Side-chain preferences of a minibinder against cyanobacterial nitrate reductase

The target was a sequence from a nitrate reductase of Cyanobacteriota, possibly a single domain of the enzyme. Its binding site consisted of strands bearing both polar and hydrophobic side chains, together with neighbouring helical and loop residues.

Target sequence: MDFFSRTNLKADSAKVKQIKTWLTETLSLDETVTISLNQLTCHEPGCPPIETAIVIMEEAPKQYKIHKSIAEIERTDIEQLIEQ

Starting minibinder, 94 residues: PPLSPRERAFNELLRAFAAARLEEIRETDDEIEYRATVNVKGERFVMRLRAPAALLLNFSPAEIGLQFLIGMMTGNPHYFHDISVEELLKVAAQ

Folding the sequences together gives this model.
Amino acid sequence: MDFFSRTNLKADSAKVKQIKTWLTETLSLDETVTISLNQLTCHEPGCPPIETAIVIMEEAPKQYKIHKSIAEIERTDIEQLIEQ
Amino acid sequence: PPLSPRERAFNELLRAFAAARLEEIRETDDEIEYRATVNVKGERFVMRLRAPAALLLNFSPAEIGLQFLIGMMTGNPHYFHDISVEELLKVAAQ
């Protein structure tokens, strides 16, 4: 029995909330906008094996990718989405 | 620039899955399974969606719908589905 396997799959709800807060602030989103996070496998050469897809459901849906797991994302990663 | 037909079809699926009706039909310690109803261009699709519970807890139904679409489109093995992604894209492009 491996009690830690379930914990390793679960996205930390506090971290997810933090990332959504950073996105909302950085992109000036309305609080009602749906934000979805998916951890994906990256198969491109030189790409880290885990990436996070971000979907933001504004009128025209927007997508972003960060080449980190949800747990590894920091504020600076979110701020870099708007690129300077 | 204007969206390509493929990009417009994908946006249609994003909207459809964000609005999906998700009926939880099974939950174990490890997995949650839904019967999902998704409307694409007026056509109703009913499908089974299943993933590890740890990936789905604490997310809204709209977020879960989007997680499944993205997982399906990227071939993520954690996101089981019993529907043809190609068929969904074909209808969305009509």
């Amino acid at each position: 029995m491996d009690f830690f396997s379930r914990t390793n799959l679960k996205a930390d709800s506090a971290k997810v909330k933090q990332i959504k807060t950073w996105l909302t602030e950085t992109l000036s989103l309305d609080e009602t906008v749906t934000i979805s996070l998916n951890q994906l496998t990256c198969h491109e050469p030189g790409c880290p094996p885990i990436e996070t897809a971000i979907v933001i459901m504004e009128e025209a849906p927007k997508q972003y990718k960060i080449h980190k797991s949800i747990a590894e994302i920091e504020r600076t990663d979110i701020e870099q989405l708007i690129e300077q | 620039p204007p969206l390509s037909p493929r990009e417009r079809a994908f946006n249609e699926l994003l909207r459809a899955f964000a609005a999906a009706r998700l009926e939880e039909i099974r939950e174990t310690d490890d997995e949650i399974e839904y019967r999902a109803t998704v409307n694409v261009k007026g056509e109703r699709f009913v499908m089974r969606l299943r993933a590890p519970a740890a990936l789905l807890l604490n997310f809204s139904p709209a977020e879960i719908g989007l997680q499944f679409l993205i997982g399906m489109m990227t071939g993520n093995p954690h996101y089981f589905h019993d529907i043809s992604v190609e068929e969904l894209l074909k209808v969305a492009a009509q």

In the starting complex, binder helix 1 lay against the target between V55 and Q63, helix 2 ran along target S36, N38 and L40, and a binder loop reached target L9 and K10. All structures and binding effects described here were computed, and experiments might show something different. Each mutant was made from, and compared with, the best design so far, termed the incumbent.

1. L66H was strongly disfavored by the calculation. Binder L66, in helix 2, had rested against target S36, V55 and M57, and the histidine mutant could not be placed reliably on the target. A polar imidazole probably suited this largely hydrophobic patch less well than leucine did.

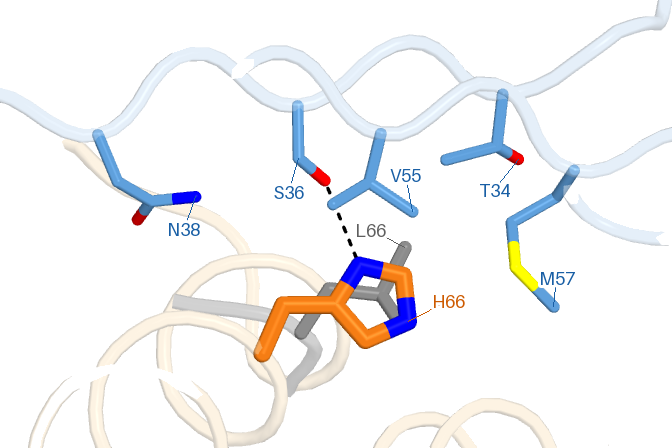
Binder swap L66H, with the old side chain in gray, the new one in orange and target T34, S36, N38, V55 and M57 in blue. Throughout, dashed lines are the polar contacts of just the one model drawn; the text counts only contacts that most of the models share.

2. With F10A+N11F+I70V, predicted affinity fell sharply. Binder F10 and N11 in helix 1 had touched target Q63 and P61 respectively, while I70 in helix 2 had met N38 and V55. No dependable complex emerged. Shrinking two side chains and enlarging another may have spoiled the fit, but the effects could not be separated.

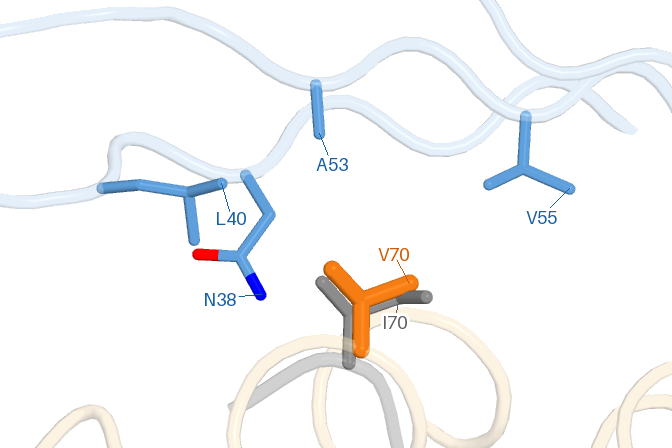
Binder swap I70V beside target N38, L40, A53 and V55.

3. Q67Y+I70N was a much poorer predicted binder. In helix 2, binder Q67 had hydrogen-bonded to the backbone of target L37 and, through its own backbone, to N38, which I70 also contacted. The mutant's binding mode was uncertain. A bulky tyrosine may have crowded the target strand, although the asparagine could also have been responsible.

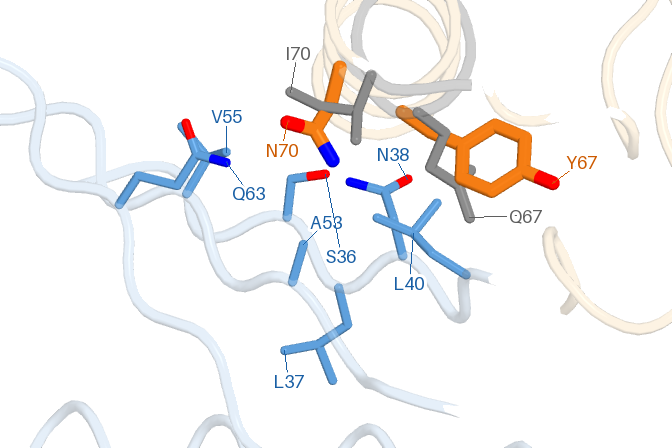
Binder swaps Q67Y+I70N among target residues including S36, L37, N38 and V55.

4. R15N made the design far less likely to bind, by the model. Binder R15 had reached from helix 1 to hydrogen-bond with the backbone of target E59, and the mutant yielded no trustworthy arrangement. Asparagine lacks both the length and the positive charge of arginine, either of which might matter beside this acidic loop residue.

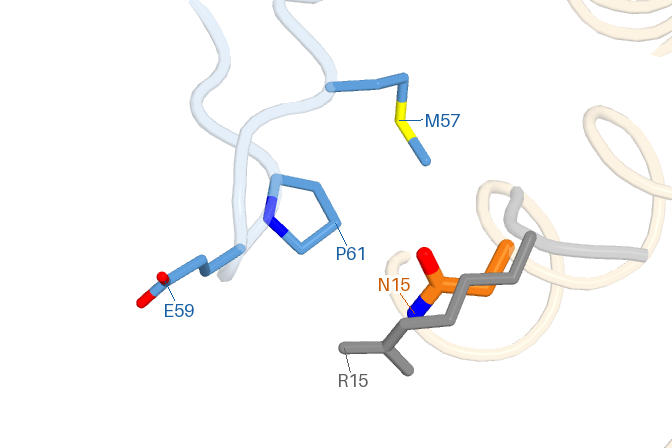
Binder swap R15N near target M57, E59 and P61.

5. A54E left predicted affinity essentially unchanged, and the swap was not kept. Alanine in this binder loop had touched target L9 and K10, whereas glutamate touched only L9. The position apparently had room for a larger, charged residue, but no salt bridge with K10 appeared.

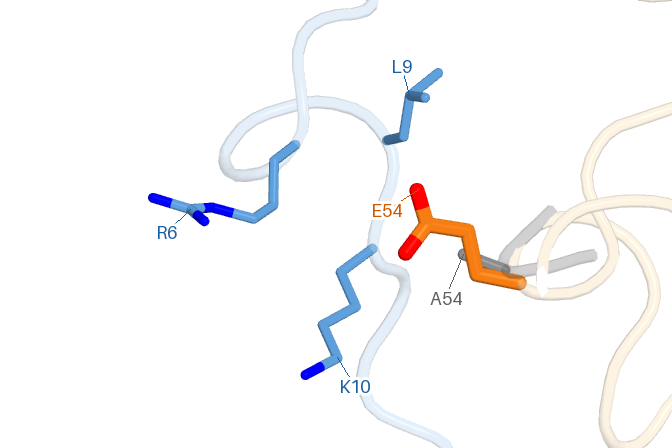
Binder swap A54E with target R6, L9 and K10.

6. L14F+L66Q+Q67T was expected to be a much weaker binder. Binder L14 and L66 had jointly covered target V55 and M57, while Q67 had bonded to L37 and N38. The model could not settle on a complex. Added bulk and polarity over the hydrophobic patch offered a plausible explanation, though no swap was tested separately.

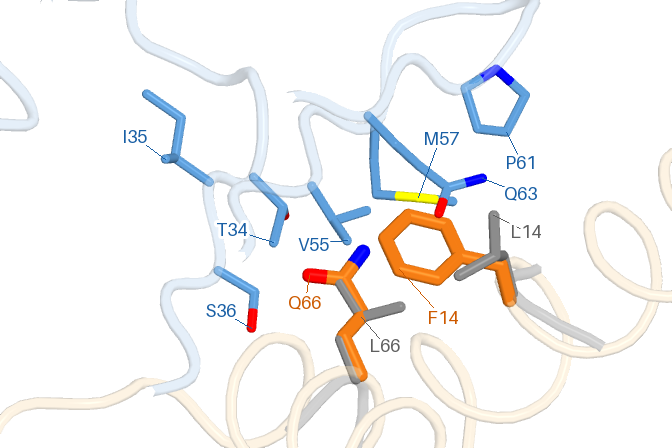
Binder swaps L14F+L66Q, superposed on the earlier design's pose, near target S36, V55, M57 and P61.

7. The calculation heavily disfavored R15L. A leucine side chain could not replace the hydrogen bond from binder R15 to the backbone of target E59, and the binder's placement again became unreliable. Taken with R15N, this suggested that shorter, neutral residues served poorly here, whether polar or hydrophobic.

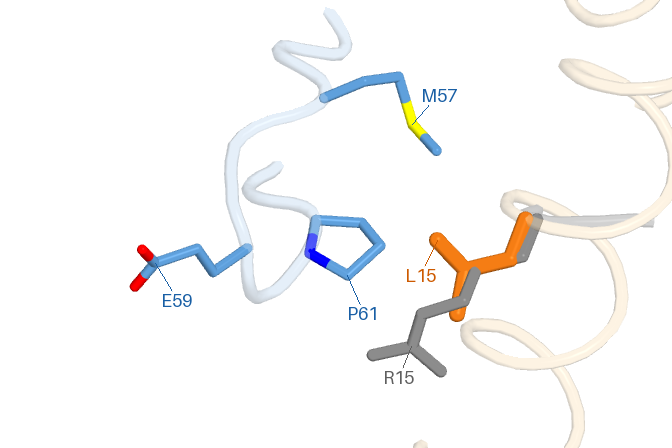
Binder swap R15L beside target M57, E59 and P61.

8. For E63L+Q67S, predicted affinity fell steeply, and the starting design remained the incumbent. Binder E63 in helix 2 had formed a salt bridge with target K20 and a backbone hydrogen bond to S36, while Q67 had engaged L37 and N38. No convincing complex was obtained. Loss of the charge pair, the short reach of serine, or both may have been responsible.

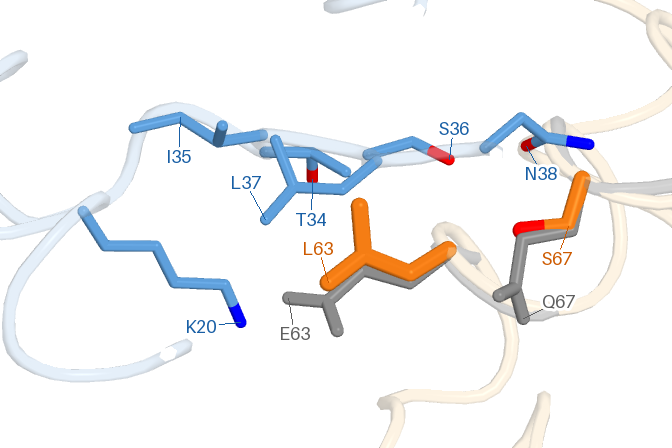
Binder swaps E63L+Q67S, overlaid on the earlier design's pose, near target K20, S36, L37 and N38.

9. F10E+T74F+N76D was favored by the calculation and became the incumbent. Binder T74 in helix 2 had touched only target L40, whereas F74 extended to C42 and E51. Binder N76, in a loop, had merely grazed Q39 and L40, but D76 hydrogen-bonded to the backbone of T41. Binder E10 gave up the phenylalanine's contact with target Q63, and binder Y79 gained a hydrogen bond to N38. Broader aromatic packing and the new bonds probably helped, although no single swap could be credited.

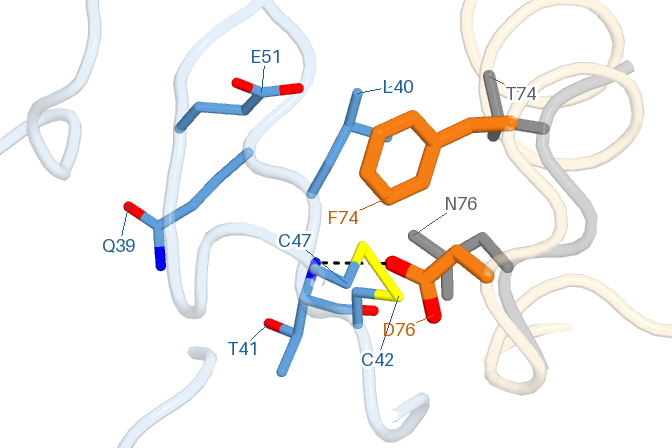
Binder swaps T74F+N76D with target Q39, L40, T41, C42, C47 and E51.

10. Q67N+K90R was a better predicted binder, and both swaps were carried forward. In the incumbent, binder Q67 no longer bonded to the backbone of target L37; N67 restored that bond and kept the N38 contacts. Binder E63 lost its backbone bond to S36, and I70 its packing against N38. Position 90, in helix 3, made no lasting target contact with either residue, so the shorter amide at 67 was the likelier, though unproven, cause.

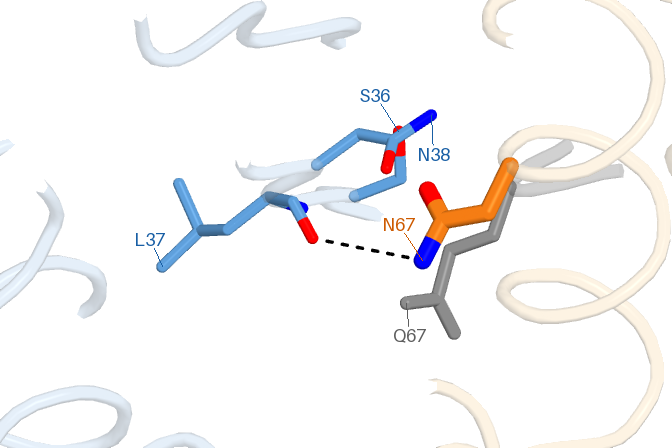
Binder swap Q67N against target S36, L37 and N38.

11. Predicted affinity rose with I70T, which became the incumbent. Binder I70 had been lying against target L40 and V55, and threonine exchanged that packing for a hydrogen bond to N38. Binder E10 also acquired a hydrogen bond to target Q63. A small hydroxyl-bearing residue seemed to suit the neighbouring N38 amide better than a purely hydrocarbon one.

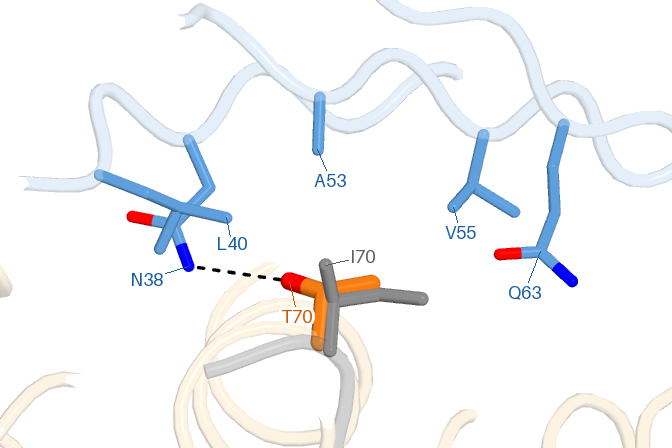
Binder swap I70T amid target N38, L40, A53, V55 and Q63.

12. E10G was about as likely to bind as the incumbent, by the model, and was not retained. Glycine removed the hydrogen bond from binder E10 to target Q63 and supplied no steady replacement. That bond therefore appeared to contribute little, as is common for polar contacts that compete with water.

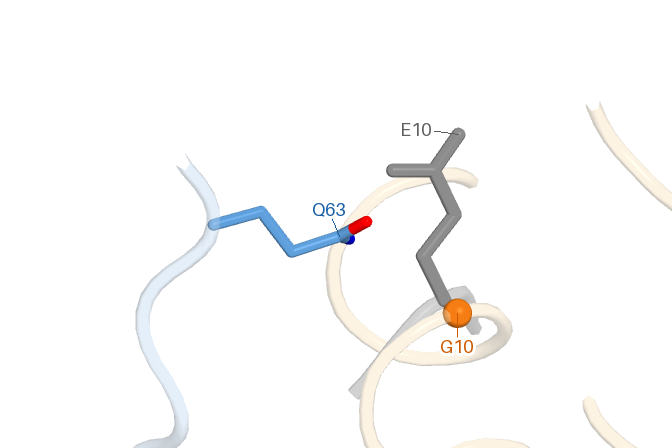
Binder swap E10G next to target Q63.

13. N67D was expected to be a far weaker binder. Aspartate kept the contacts with target N38 but hydrogen-bonded to S36 instead of the L37 backbone. Binder A54, E63 and Y79 lost packing against target L9, S36 and N38 respectively, although A18 gained contact with M57. Aspartate resembles asparagine in shape, but its side chain is charged and cannot donate a hydrogen bond, which suggested that the strand preferred a neutral donor.

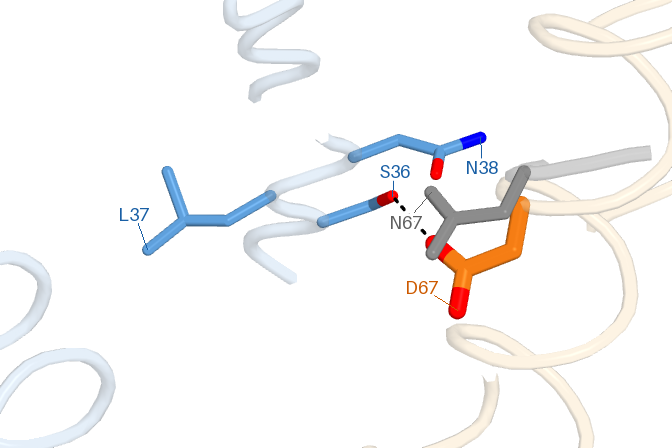
Binder swap N67D alongside target S36, L37 and N38.

14. L55V+Y79H was strongly disfavored by the calculation. Binder L55 had leaned on target L9, and Y79 had both packed against and hydrogen-bonded to N38. The smaller replacements at these loop positions scarcely reached their partners, and binder P52 and E63 also lost packing against L9 and S36. Reduced reach was a plausible cause, but the share of each swap remained unknown.

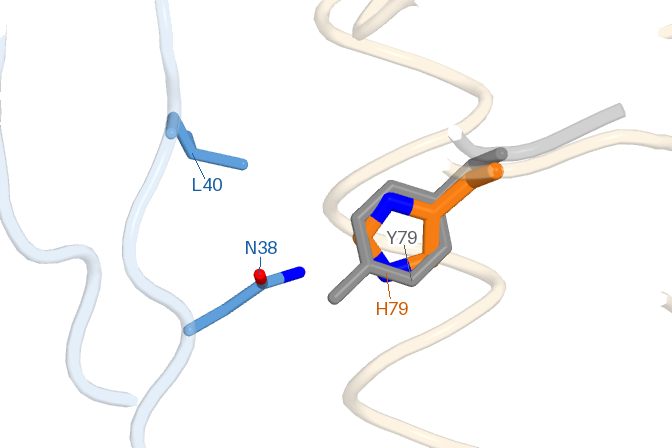
Binder swap Y79H near target N38 and L40.

15. R15K+A54K+F74N was neither favored nor disfavored by the calculation, so the incumbent stood. Binder K15 still touched target P61 but lacked the E59 bond, K54 lost contact with L9 and K10, and P52 also left L9. Binder N74 kept only L40 of the phenylalanine's partners while adding a hydrogen bond to target K65. Opposing effects may have cancelled. Even so, the contrast with R15N and R15L suggested that a long, positive side chain mattered more at position 15 than the particular hydrogen bond.

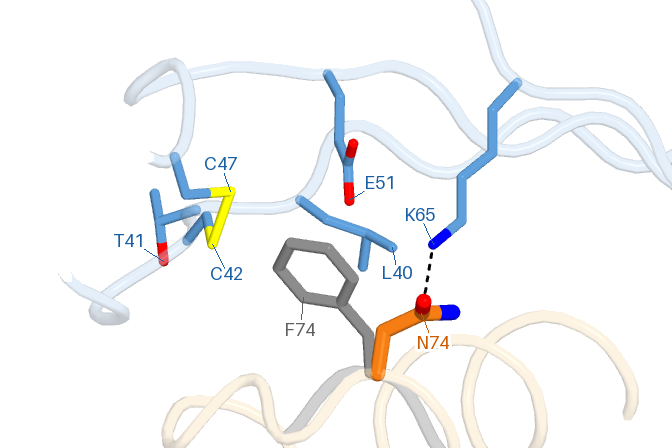
Binder swap F74N with target L40, T41, C42, C47, E51 and K65.

16. F59D+M73L was a poorer predicted binder. Binder F59, in a loop, had only brushed target V16 and L37, and neither D59 nor either residue at helix 2 position 73 held a steady contact. These direct contacts explained little. The effect may have been indirect, since binder N67 switched its hydrogen bond from the L37 backbone to S36, and A54 lost contact with L9.

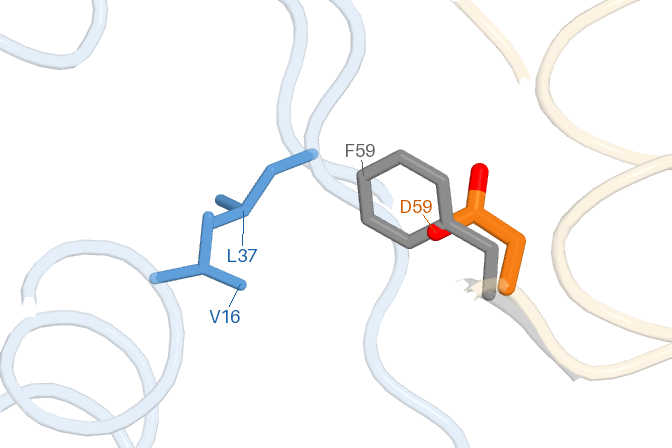
Binder swap F59D beside target V16 and L37.

17. N67S+G71L+H78M was much less likely to bind, by the model. Binder S67 hydrogen-bonded to target N38 but lost the bond to the L37 backbone. In helix 2, L71 packed against L40, which glycine had hardly reached, while loop residue M78 lost the histidine's contact with L9 and only skimmed target F3 and F4. Binder E10, A54 and E63 also lost contacts. The missing L37 bond recalled N67D, but crowding by leucine or the loss at L9 could also have contributed.

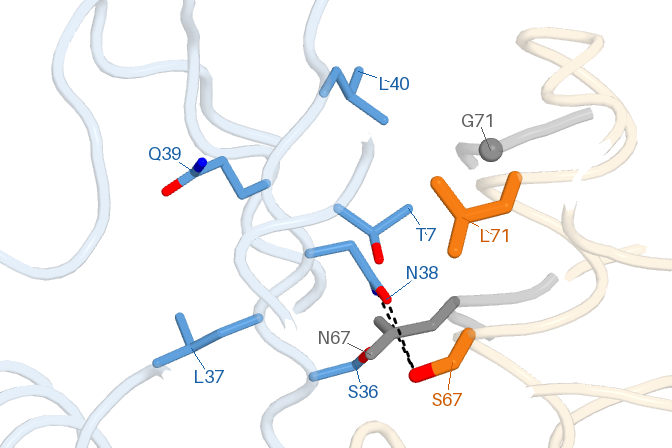
Binder swaps N67S+G71L among target residues including S36, L37, N38 and L40.

The best design overall was mutant 11, which carried F10E+Q67N+I70T+T74F+N76D+K90R. It was expected to be a far stronger binder than the starting design, and its interface was modelled with confidence.

Final sequence: PPLSPRERAENELLRAFAAARLEEIRETDDEIEYRATVNVKGERFVMRLRAPAALLLNFSPAEIGLNFLTGMMFGDPHYFHDISVEELLRVAAQ

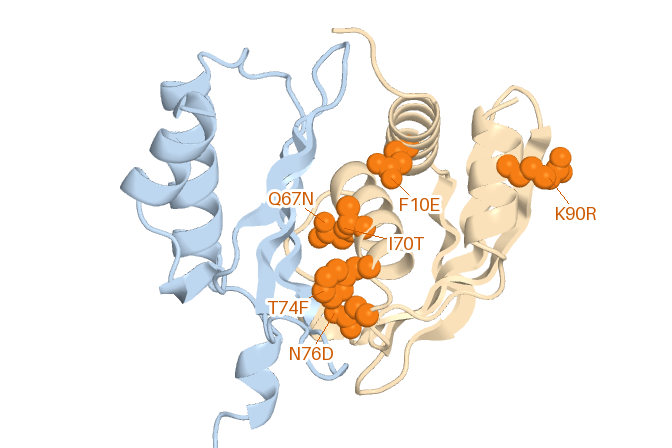
The whole final complex, with the target in pale blue, the binder in pale orange and side chains that differ from the start as orange spheres.

Taken together, the predictions favored a binder that met the target strand from L37 to T41 with well-placed hydrogen bonds. Binder N67 engaged the L37 backbone, T70 and Y79 offered hydroxyls to N38, and D76 reached the T41 backbone. Single swaps supported asparagine over aspartate at 67 and threonine over isoleucine at 70, whereas the evidence at 76 and 79 came from combined swaps.

Around this polar centre, the predictions favored binder leucines at 14 and 66 over target V55 and its neighbours, and a long, positive residue at 15 beside E59 and P61. Less directly, they supported glutamate at 63 opposite target K20, leucine at 55 against L9, and phenylalanine at 74 over L40 and C42, although asparagine was tolerated there in one combination. Binder positions 10 and 54 were permissive. The clearest choices to avoid were histidine at 66, aspartate at 67 and shorter, neutral residues at 15, along with shrinking positions 55 and 79 together.